# Side-chain substitutions in a minibinder against a Rhodobacterales copper-binding protein

The target is a copper-binding protein from Rhodobacterales.

Target sequence: MTVRMLCRIAPALCALALSPALAQDQESGRVGSGAPEDFFMEITRGEDGAPVIEPEQFDLALGGYYRFNVVCPEELTSETGYHFEVTELLENSHIRLLSIGETDVEFYMQGLTFRAIQCDESGTARFSFHPMRPGVYPIYVRDQGVPPEEVYGRVVVE

Starting 64-residue minibinder: SLRFRQRATYLFVRRLARDNGLELRQSEDELARMFERIAPGEYAVDVPLYTAEGRARRVKIHQN

Co-folded model of the target and the binder:
């Protein structure tokens, strides 16, 4: 089906379109365990300057293999970036791979790992993981205001 | 302790560099000396990680 669909639109592009997909699969830690299932949280700047996330909820299976993609908006700096925090999910997961792509990020440590990431420019930060305990885990995204504006989401693991 | 946090940061940044195909050029001791106290009990280090082309990608690590 995938090859057929690509060939219907542009035969010459079918081969080129397949190459990017294969490269992404290779980057997803496919060696020895298969690729994680990607999901994406988009952060955008709301009308009031407060962050907006879409979607606000993610439903994951216990023990599944996922990659959380944090998609950061345009025109950020280290002073206007968004702080992304999922401490409880990370405390109840096995983290496998951390990818920052082509973007500047800040990490907030907890023990031997991280608890939060700050986006300082547009791009995507990613981590792959296995959720190891069922629960509802909050997502917090906030700006750098005083006081900060904050939006909430959740990861449901069952 | 600060020494534990410095080592934890080094191990994390080393793993981050490996996961992203980047080069960490600092030794553990060199990185430890780059830590700056930004508030009571709060430290940060700004780490250059290098691409194969030699361009620096900067990653800031916060320790509380």

The site is built from strands and their connecting loops. Target Leu98, Ile100, Phe107, Met109 and Phe114 offer hydrophobic surface, while Glu102, Asp104 and Glu106 supply negative charge. The binder lays its first helix against this site and pairs its third strand with the target backbone at Phe107 and Met109. Below, residues numbered up to 64 are the binder's, and higher numbers are the target's.

All structures and shifts in binding come from computation, and none has been checked by experiment. Each candidate is made from, and compared with, the best design so far, called the template.

## p.Ile61Lys

With p.Ile61Lys, predicted affinity decreases sharply. Ile61, on the binder's third strand, rests against target Phe107 and Met109, whereas the lysine candidate cannot be placed reliably. The likely cost is putting a charge against hydrophobic surface.

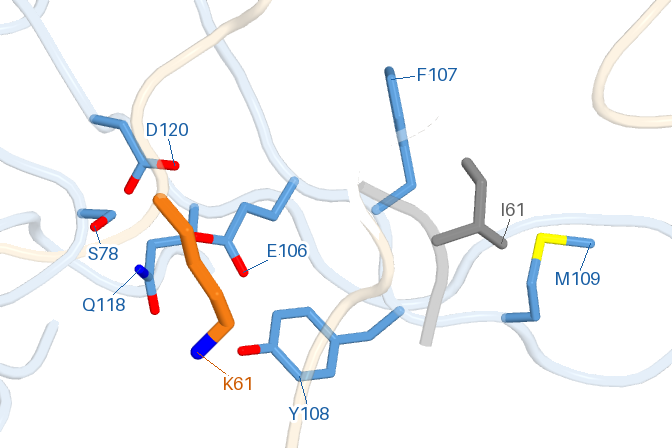
The p.Ile61Lys candidate laid onto the template's pose near target Phe107 and Met109, with the old side chain gray, the new one orange and target residues blue. Each close-up shows one of several predicted models, with close polar atoms joined by dashes; the text follows the consensus of the predictions, so the two can differ.

## p.Phe4Arg and p.Arg5Leu

Combining p.Phe4Arg and p.Arg5Leu in the first helix gives a predicted loss. Phe4 touches target Leu112, but Arg4 finds no lasting partner, and neither residue at position 5 has one. The two effects cannot be separated.

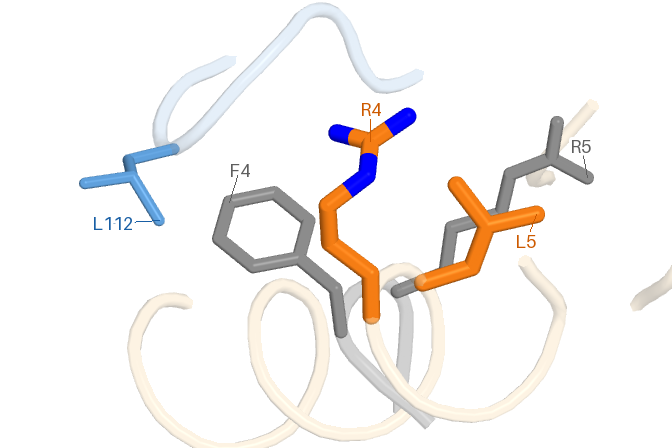
Substitutions p.Phe4Arg and p.Arg5Leu, with target Leu112.

## p.Asp19Ser

The p.Asp19Ser candidate comes out behind in the prediction. From the helix, Asp19 meets target Leu97 and hydrogen-bonds to the Leu98 backbone. Serine only grazes both, probably because it is too short.

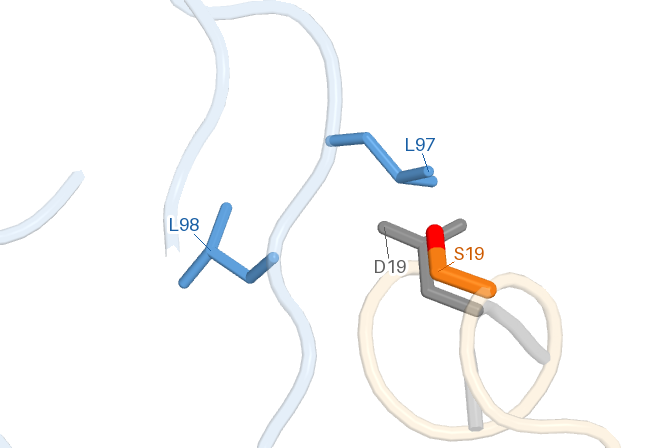
Substitution p.Asp19Ser beside target Leu97 and Leu98.

## p.Phe12Tyr

Introducing p.Phe12Tyr makes the design far less likely to bind, by the model. Helix residue Phe12 nestles among target Leu98, Phe107, Met109 and Phe114. Tyrosine yields no trustworthy binding arrangement, suggesting that this nonpolar patch tolerates a hydroxyl poorly.

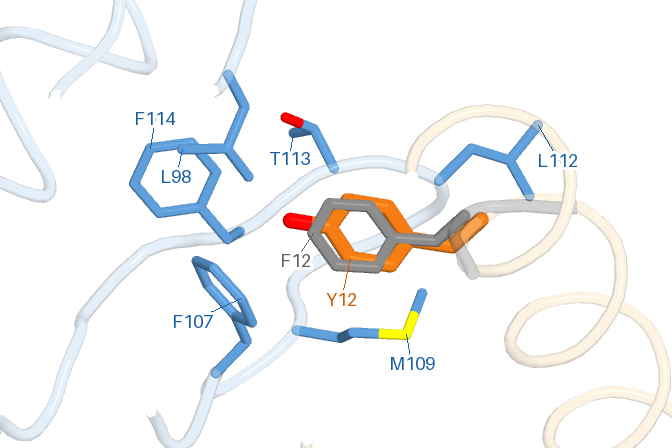
Substitution p.Phe12Tyr among target Leu98, Phe107, Met109 and Phe114.

## p.Arg58Lys and p.Gln63Trp

Together, p.Arg58Lys and p.Gln63Trp on the third strand give a predicted gain. Arg58 only brushes target Asp104 and Val105, while Lys58 makes a backbone hydrogen bond to Asp104. Trp63 keeps glutamine's contact with target Met109, offering a broader nonpolar face, and binder Phe4 additionally reaches Gly111. Either substitution could be responsible, and both enter the template.

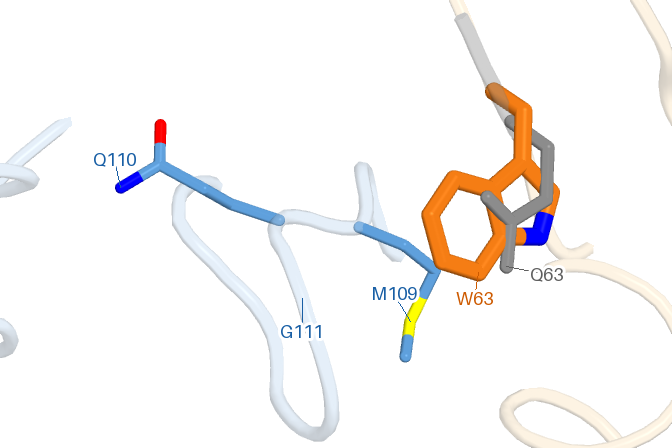
Substitution p.Gln63Trp near target Met109, Gln110 and Gly111.

## p.Lys60His and p.Asn64Ala

The candidate with p.Lys60His and p.Asn64Ala falls far behind in the prediction. His60 retains lysine's contact with target Glu106 and backbone pairing with Phe107, but loses the pairing with Val105. At the binder's tail, Ala64 gives up a hydrogen bond to target Arg115. Either loss may matter, as may reduced positive charge beside Glu106.

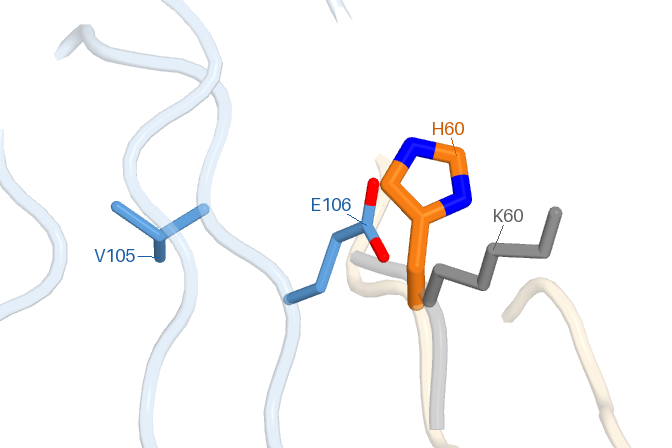
Substitution p.Lys60His beside target Val105 and Glu106.

## p.Asn20Lys

For p.Asn20Lys, the result is a large predicted loss. Asn20, on the helix, hydrogen-bonds to the target backbone at Leu98 and Ile100, whereas lysine bonds to Ser99 instead. A long, charged side chain seems ill suited to this close approach to the backbone.

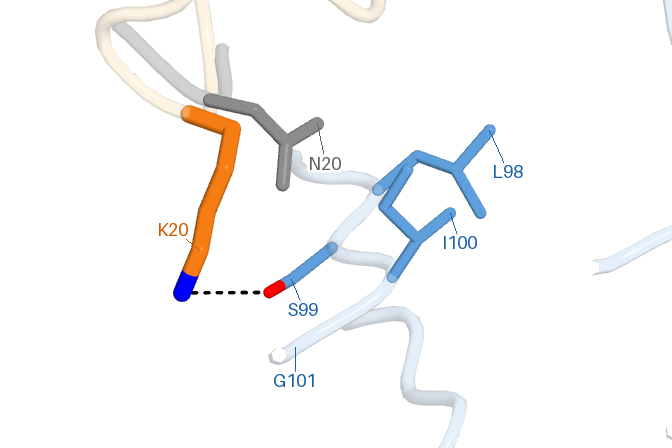
Substitution p.Asn20Lys beside target Leu98, Ser99 and Ile100.

## p.Phe4Leu

With p.Phe4Leu, predicted affinity is essentially unchanged, and the template keeps phenylalanine. Leucine lets go of target Gly111 and Leu112, and binder Arg15 loses a hydrogen bond to the Ile95 backbone. These contacts apparently contribute little.

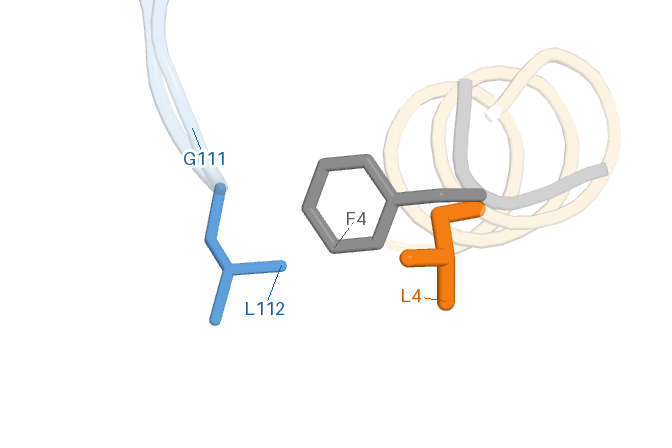
Substitution p.Phe4Leu, with target Gly111 and Leu112.

## p.Leu16Phe

The p.Leu16Phe candidate is much less likely to bind, by the model. The ring keeps this helix position's contacts with target Leu98 and Phe107 and adds Ile100, while the Arg15 bond to Ile95 disappears again. These contacts do not explain so large a loss, though crowding might.

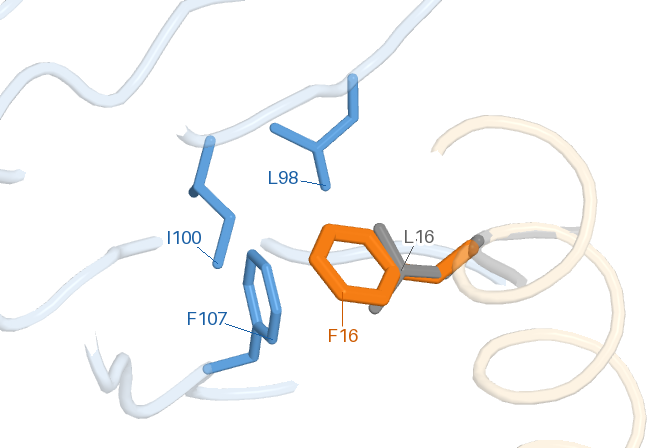
Substitution p.Leu16Phe among target Leu98, Ile100 and Phe107.

## p.Phe12Leu and p.Trp63Asp

When p.Phe12Leu accompanies p.Trp63Asp, predicted affinity decreases steeply. Leu12 still reaches target Phe107 and Met109, but no longer Leu98, Thr113 or Phe114, and Asp63 scarcely meets Met109. Both substitutions strip away hydrophobic contact, so both plausibly contribute.

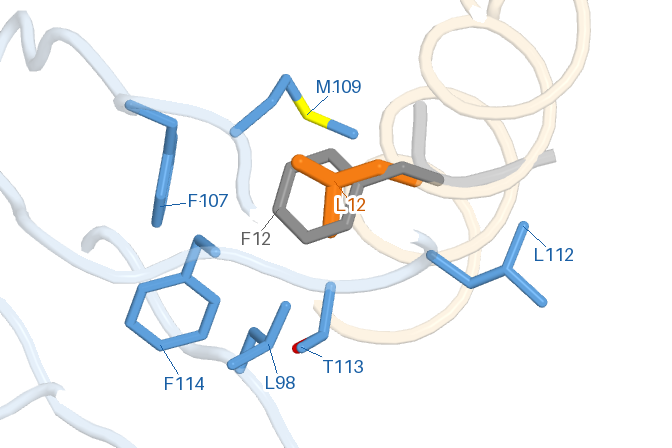
Substitution p.Phe12Leu among target Leu98, Phe107, Met109 and Phe114.

## p.Asn20Leu

Making p.Asn20Leu brings a predicted loss. Leucine lies against target Ser99 and Ile100 but cannot form asparagine's hydrogen bonds, and binder Lys60 loses its pairing with Val105. Nonpolar contact appears an inadequate replacement for bonding to the backbone.

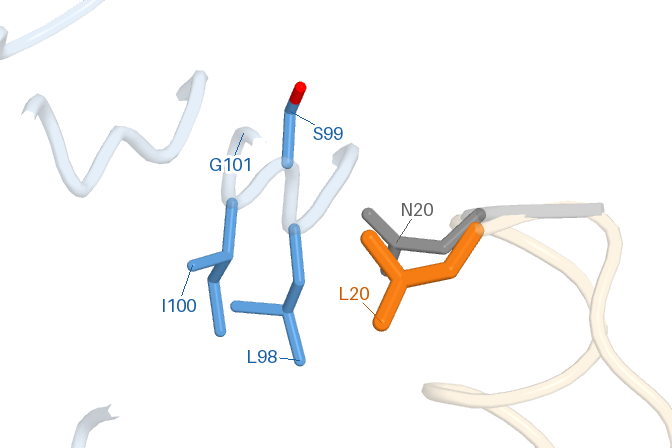
Substitution p.Asn20Leu near target Leu98, Ser99 and Ile100.

## p.Arg57Tyr

The p.Arg57Tyr candidate comes out behind in the prediction. Arg57, on the third strand, hydrogen-bonds to the target Gly101 backbone and touches Glu102. Tyrosine leans on Glu102 and Thr103, lacking both that bond and the positive charge that probably suits this acidic loop.

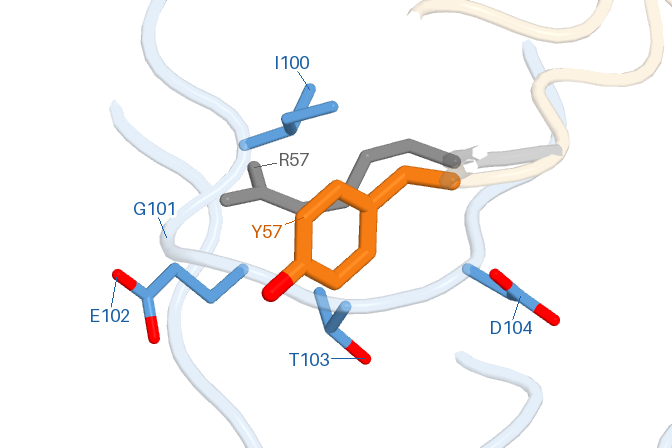
Substitution p.Arg57Tyr beside target Gly101, Glu102 and Thr103.

## p.Lys58Trp and p.Ile61Ser

Pairing p.Lys58Trp with p.Ile61Ser produces a large predicted loss. Trp58 keeps the backbone bond to target Asp104 and adds pairing with Val105, but Ser61 loses Phe107, retaining only Met109, and the binder shifts position. Removing isoleucine's hydrophobic bulk is a plausible cause, although this candidate does not isolate it.

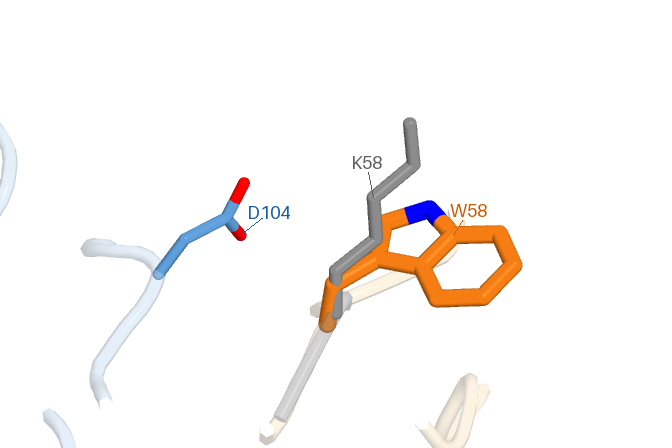
Substitution p.Lys58Trp beside target Asp104.

## p.Lys60Phe

After p.Lys60Phe, predicted affinity decreases greatly. Backbone pairing with target Val105 and Phe107 survives, and the ring touches Asp104 as well as Glu106. With the pairing intact, the likely problem is exchanging a positive charge for a hydrophobic ring between two carboxylates.

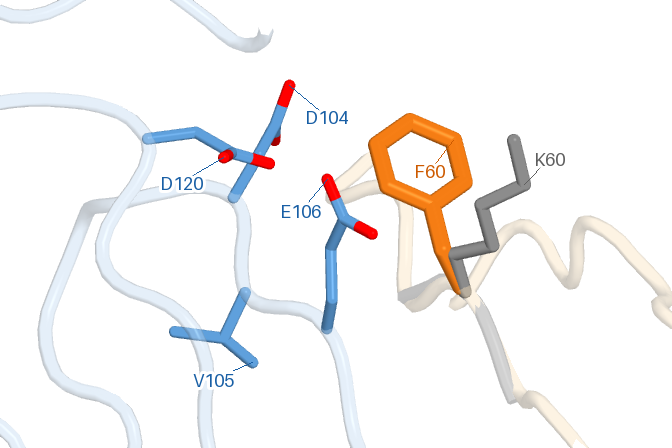
Substitution p.Lys60Phe near target Asp104, Val105 and Glu106.

## p.Arg57Glu and p.Trp63Asn

Together, p.Arg57Glu and p.Trp63Asn leave the design far behind in the prediction. Glu57 loses hold of target Gly101 and Glu102, presumably through charge repulsion, while Asn63 only skims Met109. Binder Phe4 also disengages, and Lys60 loses its pairing with Val105. Either substitution may contribute.

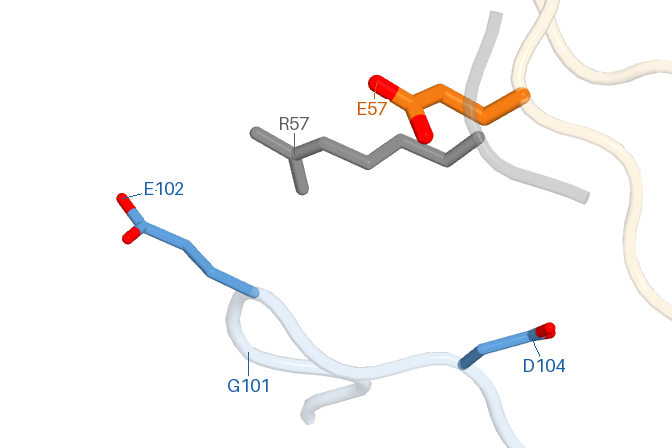
Substitution p.Arg57Glu, with target Gly101, Glu102 and Asp104.

## p.Asn20Ser

With p.Asn20Ser, predicted affinity increases, and serine joins the template. It keeps the hydrogen bond to the target Ile100 backbone while giving up the one to Leu98. Elsewhere, binder Leu16 gains contact with Ser99, Leu22 meets Ile100, and Arg55 forms a salt bridge with Glu102. A smaller polar residue may let its neighbours settle closer, which lysine and leucine would not allow.

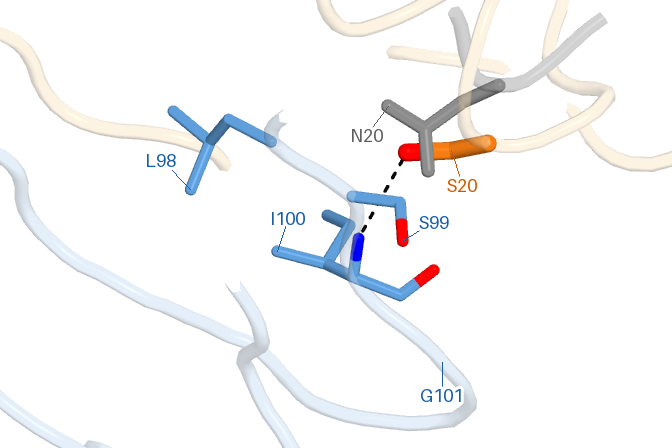
Substitution p.Asn20Ser beside target Leu98, Ser99 and Ile100.

## p.Phe12Tyr and p.His62Ile

Carrying p.Phe12Tyr and p.His62Ile, this candidate is far less likely to bind, by the model. Tyr12 touches the same residues as phenylalanine. Ile62 preserves the strand pairing and contact with target Tyr108, but loses histidine's hydrogen bond to Glu106. Tyrosine alone gives a large predicted loss on the starting design, so it is the main suspect, leaving isoleucine's share unknown.

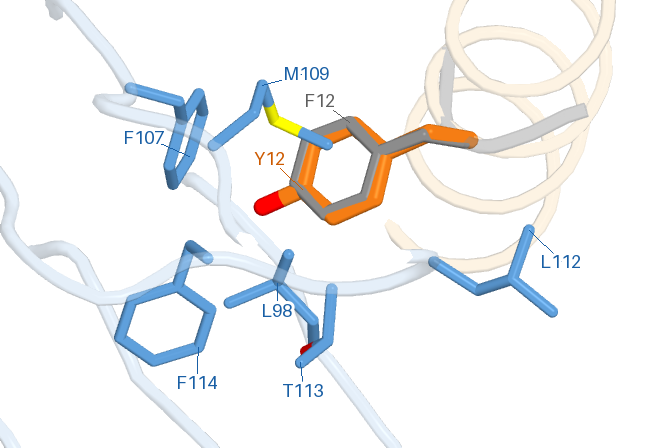
Substitution p.Phe12Tyr near target Leu98, Phe107, Met109 and Phe114.

## p.Trp63Asn

On its own, p.Trp63Asn gives a predicted loss. Asparagine still touches target Met109, but binder Phe4, Arg55 and Asn64 lose their respective contacts with Gly111, Glu102 and Arg115. This isolates a contribution from tryptophan, whose broad ring may help seat the whole binder.

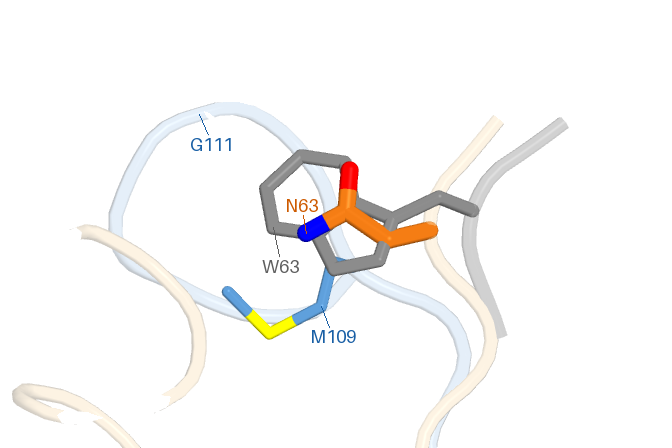
Substitution p.Trp63Asn near target Met109 and Gly111.

## p.Asp19Asn

The p.Asp19Asn candidate comes out ahead in the prediction and becomes the template. By this stage Asp19 only grazes target Leu97, Leu98 and Ser99. Asn19 hydrogen-bonds to the Leu98 backbone, although binder Ser20 loses contact with Ser99. The amide probably helps by adding a hydrogen-bond donor while keeping the reach that serine lacks.

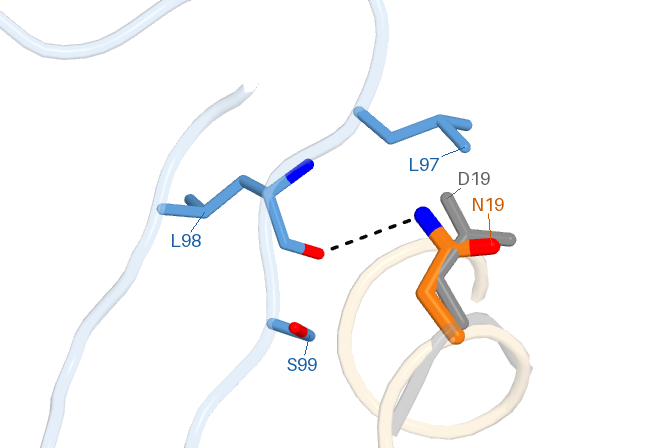
Substitution p.Asp19Asn beside target Leu97, Leu98 and Ser99.

## What this target wants from a binder

The best design carries p.Asp19Asn, p.Asn20Ser, p.Arg58Lys and p.Gln63Trp. It comes out far ahead of the start in the prediction, with a confidently modelled interface.

Final sequence: SLRFRQRATYLFVRRLARNSGLELRQSEDELARMFERIAPGEYAVDVPLYTAEGRARKVKIHWN

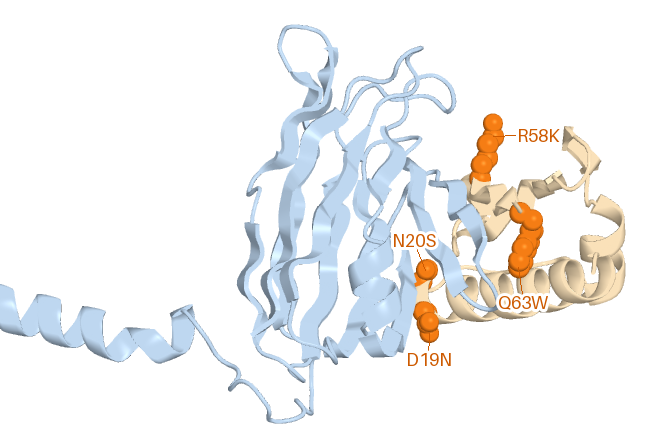
The whole final complex, with the target pale blue, the binder pale orange and side chains that differ from the start as orange spheres.

The predictions favor a closely fitted hydrophobic centre, with binder Phe12, Leu16 and Ile61 covering the surface around target Leu98, Phe107 and Met109, and Trp63 also resting on Met109. Beside it, they favor compact, neutral side chains that hydrogen-bond to the target backbone: asparagine at 19 and serine at 20. Along the paired strand, they favor positive Arg57 and Lys60 facing the target's acidic residues. Lys58 and His62 add hydrogen bonds, though neither is tested alone, while Phe4 appears peripheral.

By the model, the things to avoid are a hydroxyl or charge in the hydrophobic centre, an aromatic ring at 16, shorter reach at 19, bulk at 20, a small polar residue at 63, and loss of positive charge at 57 or 60.